Edits to a minibinder against a putative Spirosomataceae nuclease

The target is a putative nuclease from a predicted toxin-antitoxin system of Spirosomataceae. The site centres on a strand near its C-terminus, together with the neighbouring helices and loops.

Target sequence: MRILIDMNLSPVWVQYFTENAFVSKHWSEIGKATDPDRVIFEYANQNGFVVFTHDLDFGAILAATNAKAPSVFQIRSQNLLPEAIGPTVLKCLRDYAGFLNSGCLITLFDQKSKIRLLPLN

Starting minibinder, 78 residues: QNELEKFLEKGDYDFVFEKNGEPVLLIKNKGKKSSKKDHKVILKVMKIIPSKEELSEKDKEKIKKILEKNGFEVVSFN

Folding the sequences together gives this model.
Amino acid sequence: MRILIDMNLSPVWVQYFTENAFVSKHWSEIGKATDPDRVIFEYANQNGFVVFTHDLDFGAILAATNAKAPSVFQIRSQNLLPEAIGPTVLKCLRDYAGFLNSGCLITLFDQKSKIRLLPLN
Amino acid sequence: QNELEKFLEKGDYDFVFEKNGEPVLLIKNKGKKSSKKDHKVILKVMKIIPSKEELSEKDKEKIKKILEKNGFEVVSFN
């Protein structure tokens, strides 16, 4: 599993994932900060990434396109930094690896996760 | 959308099946999470749901039995 970190999350996540044996890239390493979400979405699908984001827009794209990929891991917690939510994120990634490989939208709140299976329609 | 996201945040469930942008089946895992076992069961249910335009009460009971037998609770089934 490879993780693509959206522009709305800190690049510090790249080092955090690396230290915990996950392969990741931040979008700032690939494209432009002004790139629309559909460009990031298509790149992730074509290159086998799970999208890691705080944004609701990727879920909206999944719903509108009825796509089976990419999987999206969406965080909706109060603190978005690894110091606060890193261990919870890692646990979710490990616990739900099968769903992330086959296609899902995971929404992680502070203490709960919700899994929506792709396609959403 | 923000409204669906707010709805999902407040409920006590783990898995959501949707049709036409609306939640139709909400499921809670009552046992220990196991990505391989849980994934296989949920995929089986998924094959039943997407194959039908409208689920009969007989199909809903079949799905409920599969889920409950495998350590899941059906929270809502619309």
């Amino acid at each position: 599993m490879r993780i693509l970190i959206d522009m709305n999350l800190s690049p510090v996540w790249v080092q955090y994932f690396t230290e915990n044996a996950f392969v990741s890239k931040h979008w700032s390493e690939i494209g432009k900060a002004t790139d629309p979400d559909r460009v990031i979405f298509e790149y992730a699908n074509q290159n086998g990434f799970v999208v890691f984001t705080h944004d609701l827009d990727f879920g909206a794209i999944l719903a509108a396109t009825n796509a089976k990929a990419p999987s999206v891991f969406q965080i909706r917690s109060q603190n978005l930094l690894p110091e606060a939510i890193g261990p919870t994120v890692l646990k979710c990634l490990r616990d739900y690896a099968g769903f992330l490989n086959s296609g899902c939208l995971i929404t992680l709140f502070d203490q709960k996760s919700k899994i929506r299976l792709l396609p959403l329609n | 959308q923000n409204e669906l996201e707010k709805f999902l945040e407040k409920g006590d469930y783990d898995f959501v099946f949707e049709k036409n942008g609306e939640p139709v089946l909400l499921i809670k895992n009552k046992g220990k999470k196991s990505s391989k076992k849980d994934h296989k069961v949920i995929l089986k249910v998924m094959k039943i749901i997407p194959s039908k335009e409208e689920l009969s009460e007989k199909d809903k009971e079949k799905i409920k039995k599969i889920l409950e037998k495998n350590g899941f609770e059906v929270v809502s089934f619309n």

The binder's first strand pairs with the target's strand through backbone hydrogen bonds to target I115. Its first helix lies against target L56, F109 and R116, and its second against target G98, F99 and L117. All structures and changes in binding described here are computed, not measured. Each mutant is made from, and compared with, the best design so far, which we call the template.

1. D14->P edits the binder's first strand, where the aspartate's backbone pairs with that of target I115. This mutant's engagement with the target likely fades, and it has no reliable bound position. Proline lacks an amide hydrogen and fits strands poorly, which may disturb the pairing, though losing the aspartate could matter too.

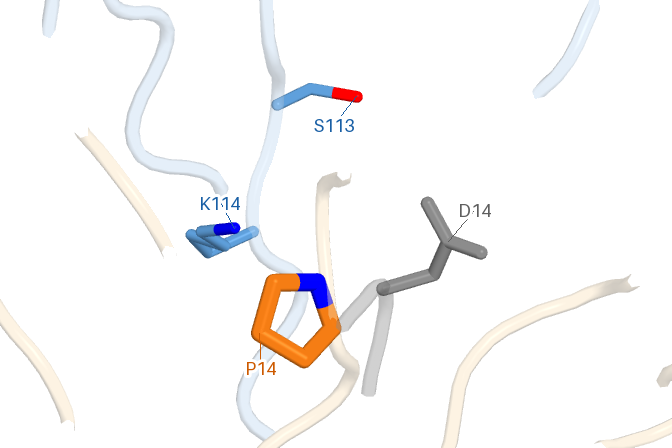
D14->P overlaid on the template's pose, with the old side chain gray, the new one orange, and target S113 and K114 blue. Only one of the repeated predictions is pictured each time, with dashes for its possible hydrogen bonds; some don't hold up in repeat predictions, and the text doesn't count them.

2. G21->I replaces a loop glycine whose backbone hydrogen-bonds to target N121. Under this edit, predicted affinity goes down sharply. The binder cannot be placed with confidence, so I can only infer that the loop accommodates a bulky, beta-branched residue badly.

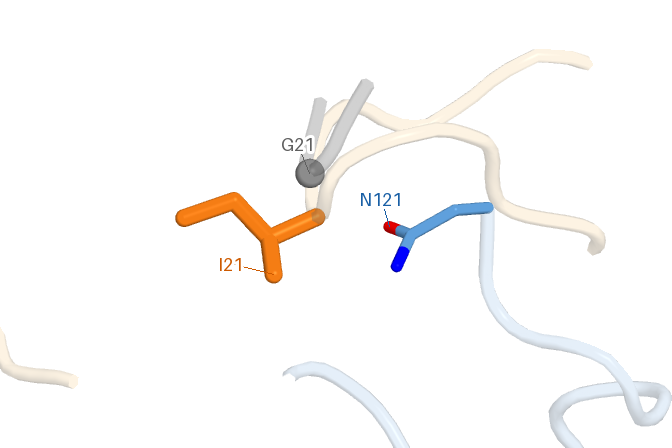
G21->I beside target N121.

3. D14->R puts a long, positive side chain at the strand position paired with target I115. If this edit were made, binding would probably be severely compromised. No convincing complex emerges. Repulsion is a plausible cause, since this stretch of the target carries K112, K114 and R116.

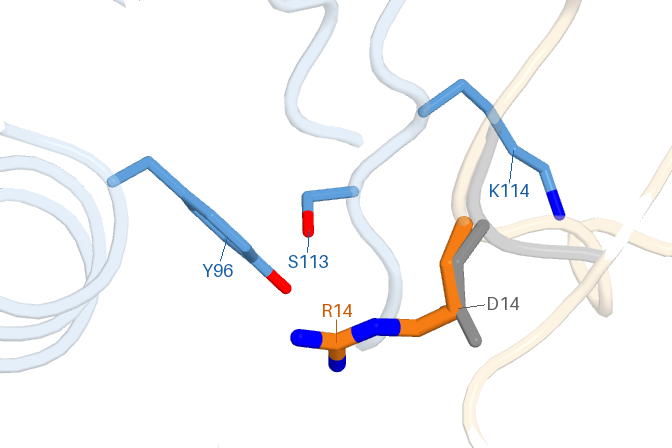
D14->R overlaid on the template's pose, with target Y96, S113 and K114.

4. K33->H changes a loop lysine that hydrogen-bonds to target Y96. The edit is predicted to leave a weaker binder, and its placement is uncertain. Histidine is shorter and mostly neutral, so it may lack the reach or charge that lysine offers near target D95 and Y96.

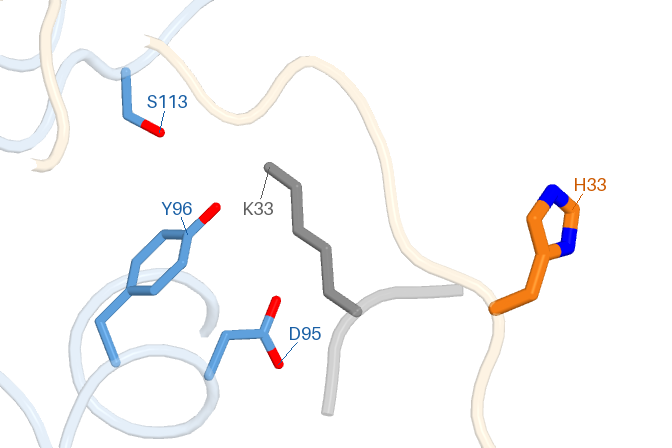
K33->H overlaid on the template's pose, with target D95, Y96 and S113.

5. L8->W enlarges a first-helix leucine that rests against target R116. The computed outcome is a loss of engagement, with no well-defined docking. The indole may be too large for the space between the binder's helix and the target's strand.

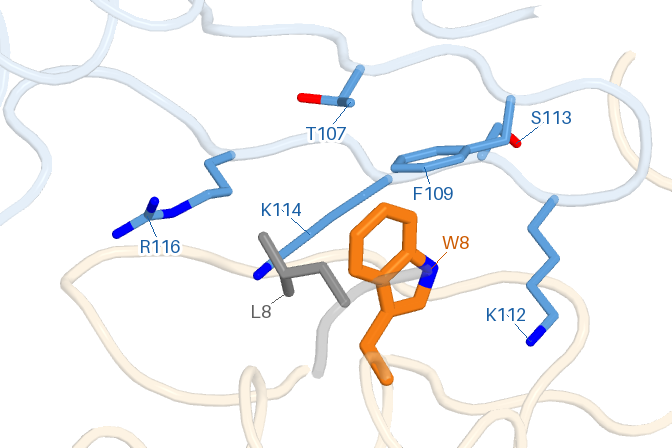
L8->W among target T107, F109, K112, S113, K114 and R116.

6. N2->V edits the start of the first helix, where the asparagine only grazes target L56. Engagement likely intensifies greatly, and this mutant becomes the template. The valine itself makes no lasting contact. Elsewhere, binder L8 gains a backbone hydrogen bond to target K114 while binder Y13 loses one, and binder E18 comes off target L120. The helix may settle differently, but the contacts at the edited position do not explain the gain.

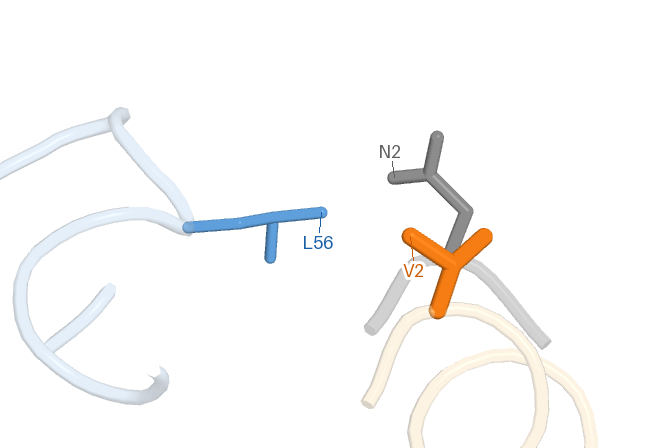
N2->V near target L56.

7. H39->E changes a second-helix histidine that lies against target G98 and F99 and hydrogen-bonds to S102 and the G98 backbone. Modelled affinity goes down. The glutamate keeps only the F99 contact, and binder I42 parts from target L117. The ring seems to combine packing and hydrogen bonding in a way a carboxylate cannot, and negative charge may be unwelcome near target D95.

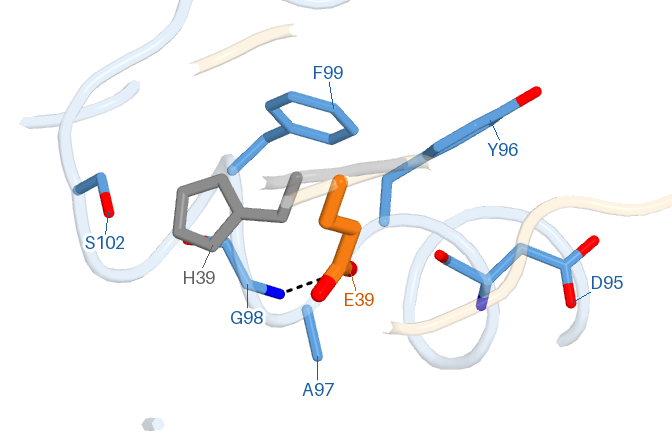
H39->E with target D95, Y96, A97, G98, F99 and S102.

8. I42->L moves the branch point of a second-helix side chain that touches target F99 and L117. With this edit, binding would probably improve, and it joins N2->V in the template. The leucine keeps F99 but not L117. Binder L8 also leaves target R116, and binder H39 loses its hydrogen bond to the target G98 backbone. These losses hardly explain a gain; leucine's greater preference for helices might.

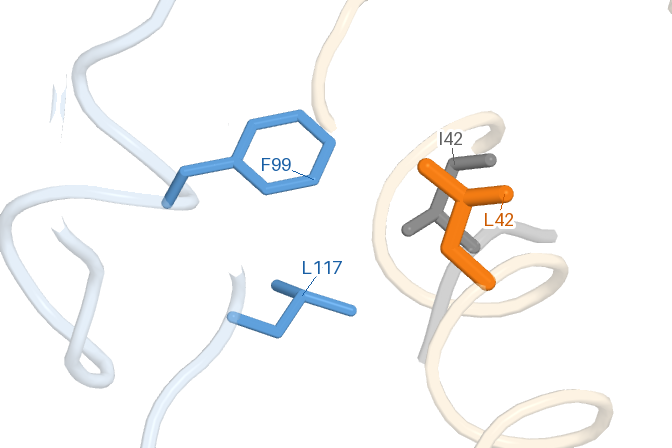
I42->L with target F99 and L117.

9. S34->L replaces a loop serine that has no persistent contact with the target. The edit is expected to leave a stronger binder and is carried into the template. The leucine now rests on target Y96, probably extending the hydrophobic patch that the binder already covers around target F99.

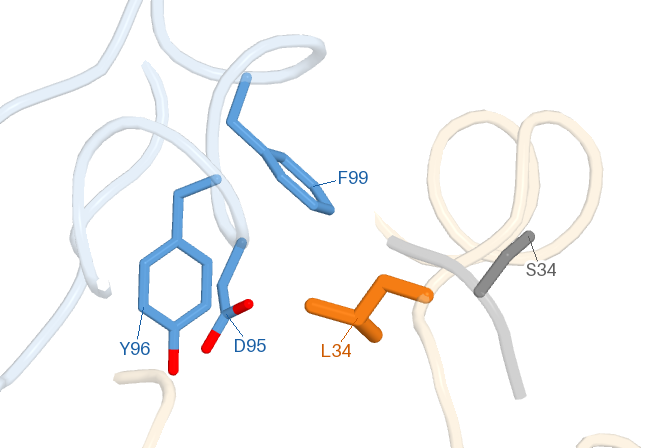
S34->L with target D95, Y96 and F99.

10. D14->R is now made on the template carrying three edits, where the aspartate still pairs with target I115. The predicted outcome is a large loss, again without a dependable pose. Seeing this in both backgrounds suggests a local cause, such as reversing a charge beside the target's basic strand.

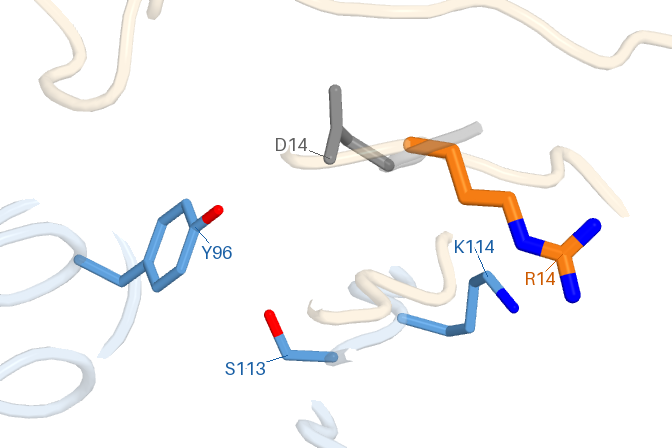
D14->R superposed on the current template's pose, with target Y96, S113 and K114.

11. Y13->R changes the loop tyrosine just before the first strand, which leans on target K114. This mutant's engagement likely fades a great deal. The binder docks differently, and the arginine finds no stable partner. An aromatic ring can lie along a lysine's aliphatic stem, whereas another positive charge is presumably repelled.

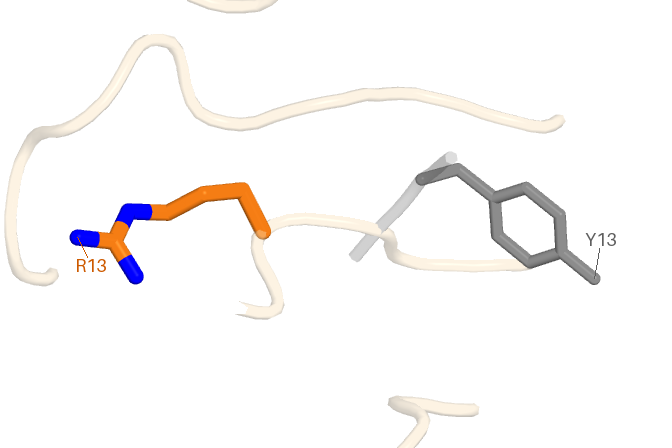
Y13->R, with the template overlaid on the mutant's pose and no target residue near enough to draw.

12. L8->E puts a charge where the leucine now touches target F109 and K114 and makes a backbone hydrogen bond to K114. Computed affinity falls steeply, and no bound arrangement is trustworthy. Burying a carboxylate against phenylalanine is probably costly. Taken with the tryptophan mutant, this suggests a need for a medium-sized hydrophobic residue.

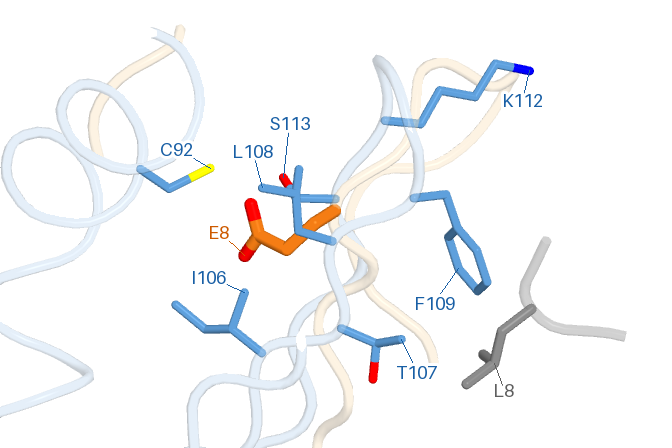
L8->E overlaid on the template's pose, with target residues including T107, F109, K112 and S113.

13. G21->A adds a methyl group to the loop glycine, which in this template only brushes target N121. Binding would probably be about the same, and the template keeps its glycine. Alanine makes the same glancing contact. Isoleucine's trouble was therefore more likely bulk or branching than loss of glycine, although the two were tried on different templates.

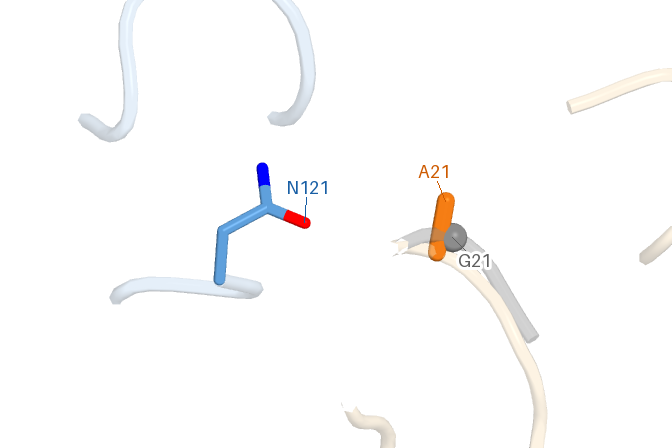
G21->A beside target N121.

14. K40->E reverses the charge of a second-helix residue that makes no regular contact with the target. The edit is predicted to leave a roughly equally good binder and is not carried forward. The glutamate makes no regular contact either, which is probably why the charge matters so little.

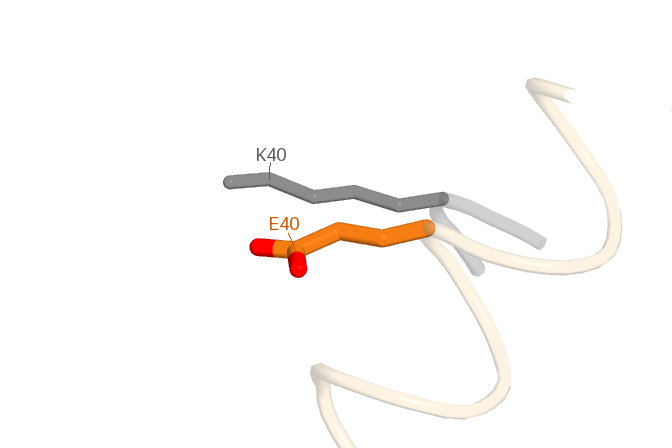
K40->E, with no target residue within drawing distance.

15. D14->H places a mostly neutral ring at the strand position paired with target I115. The modelled outcome is a large loss of engagement. The binder shifts to another pose, in which the histidine has no consistent hold on the target. Since proline, arginine and histidine all do worse, the common cause may be loss of the aspartate itself. Its charge could complement the basic strand, even though its direct contact is through the backbone.

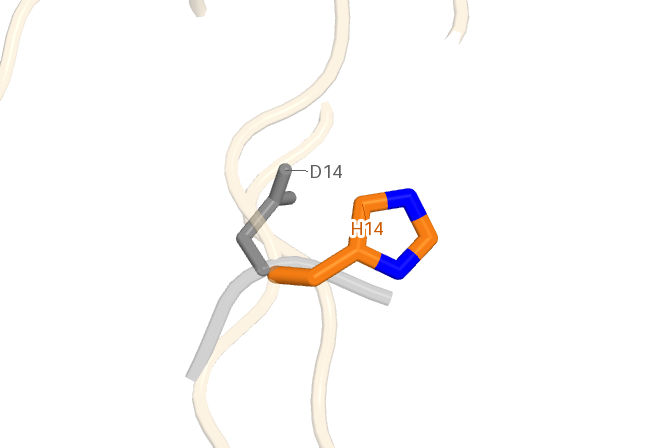
D14->H, with the template overlaid on the mutant's pose and no target residue close enough to show.

16. G11->E edits the loop after the first helix, where the glycine lightly touches target K112 and K114. Engagement likely weakens greatly. The glutamate makes a backbone hydrogen bond to target K114, and binder Y13 regains its own, but binder L8 loses its bond to that residue. This reverses the exchange seen with N2->V, suggesting that glycine permits a favorable loop shape in which L8 holds that bond.

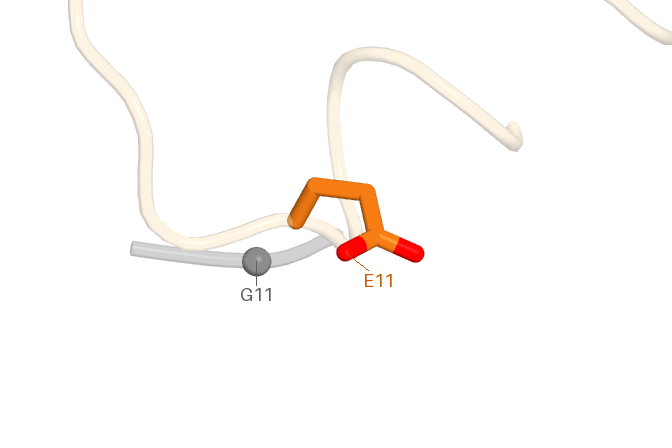
G11->E, with no target residue near enough to be drawn.

The best design overall carries N2->V, I42->L and S34->L. It is predicted to bind far better than the starting design, and its interface is modelled with confidence.

Final sequence: QVELEKFLEKGDYDFVFEKNGEPVLLIKNKGKKLSKKDHKVLLKVMKIIPSKEELSEKDKEKIKKILEKNGFEVVSFN

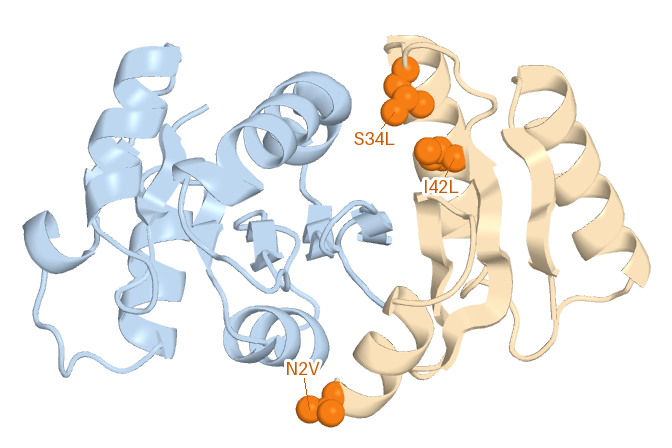
The whole final complex, with the target pale blue, the binder pale orange and the side chains that differ from the start as orange spheres.

The predictions favor a binder that pairs a strand with target I115, here through the backbones of D14 and V16, with aspartate preferred over every replacement tried at position 14. Along that strand, binder F15 covers target Y96, F99 and I115, binder F17 covers target L117, and binder E18 forms a salt bridge with target R116. On the first helix, binder E5 forms a salt bridge with target R76, and binder E9 lies against target F109. Apart from D14, these positions were never varied, so their importance is inferred from contacts alone.

Around target F109 and K114, the predictions favor leucine at binder position 8, glycine at 11 and tyrosine at 13. Around target Y96, F99 and S102, they favor leucines at binder positions 34 and 42 and a histidine at 39 that both packs and hydrogen-bonds. Valine at binder position 2 helps, apparently indirectly, while 21 accepts glycine or alanine and 40 accepts either charge. In the binder, the predictions argue against positive charge at 13 or 14, glutamate at 8, 11 or 39, histidine at 33, and substantial extra bulk at 8 or 21.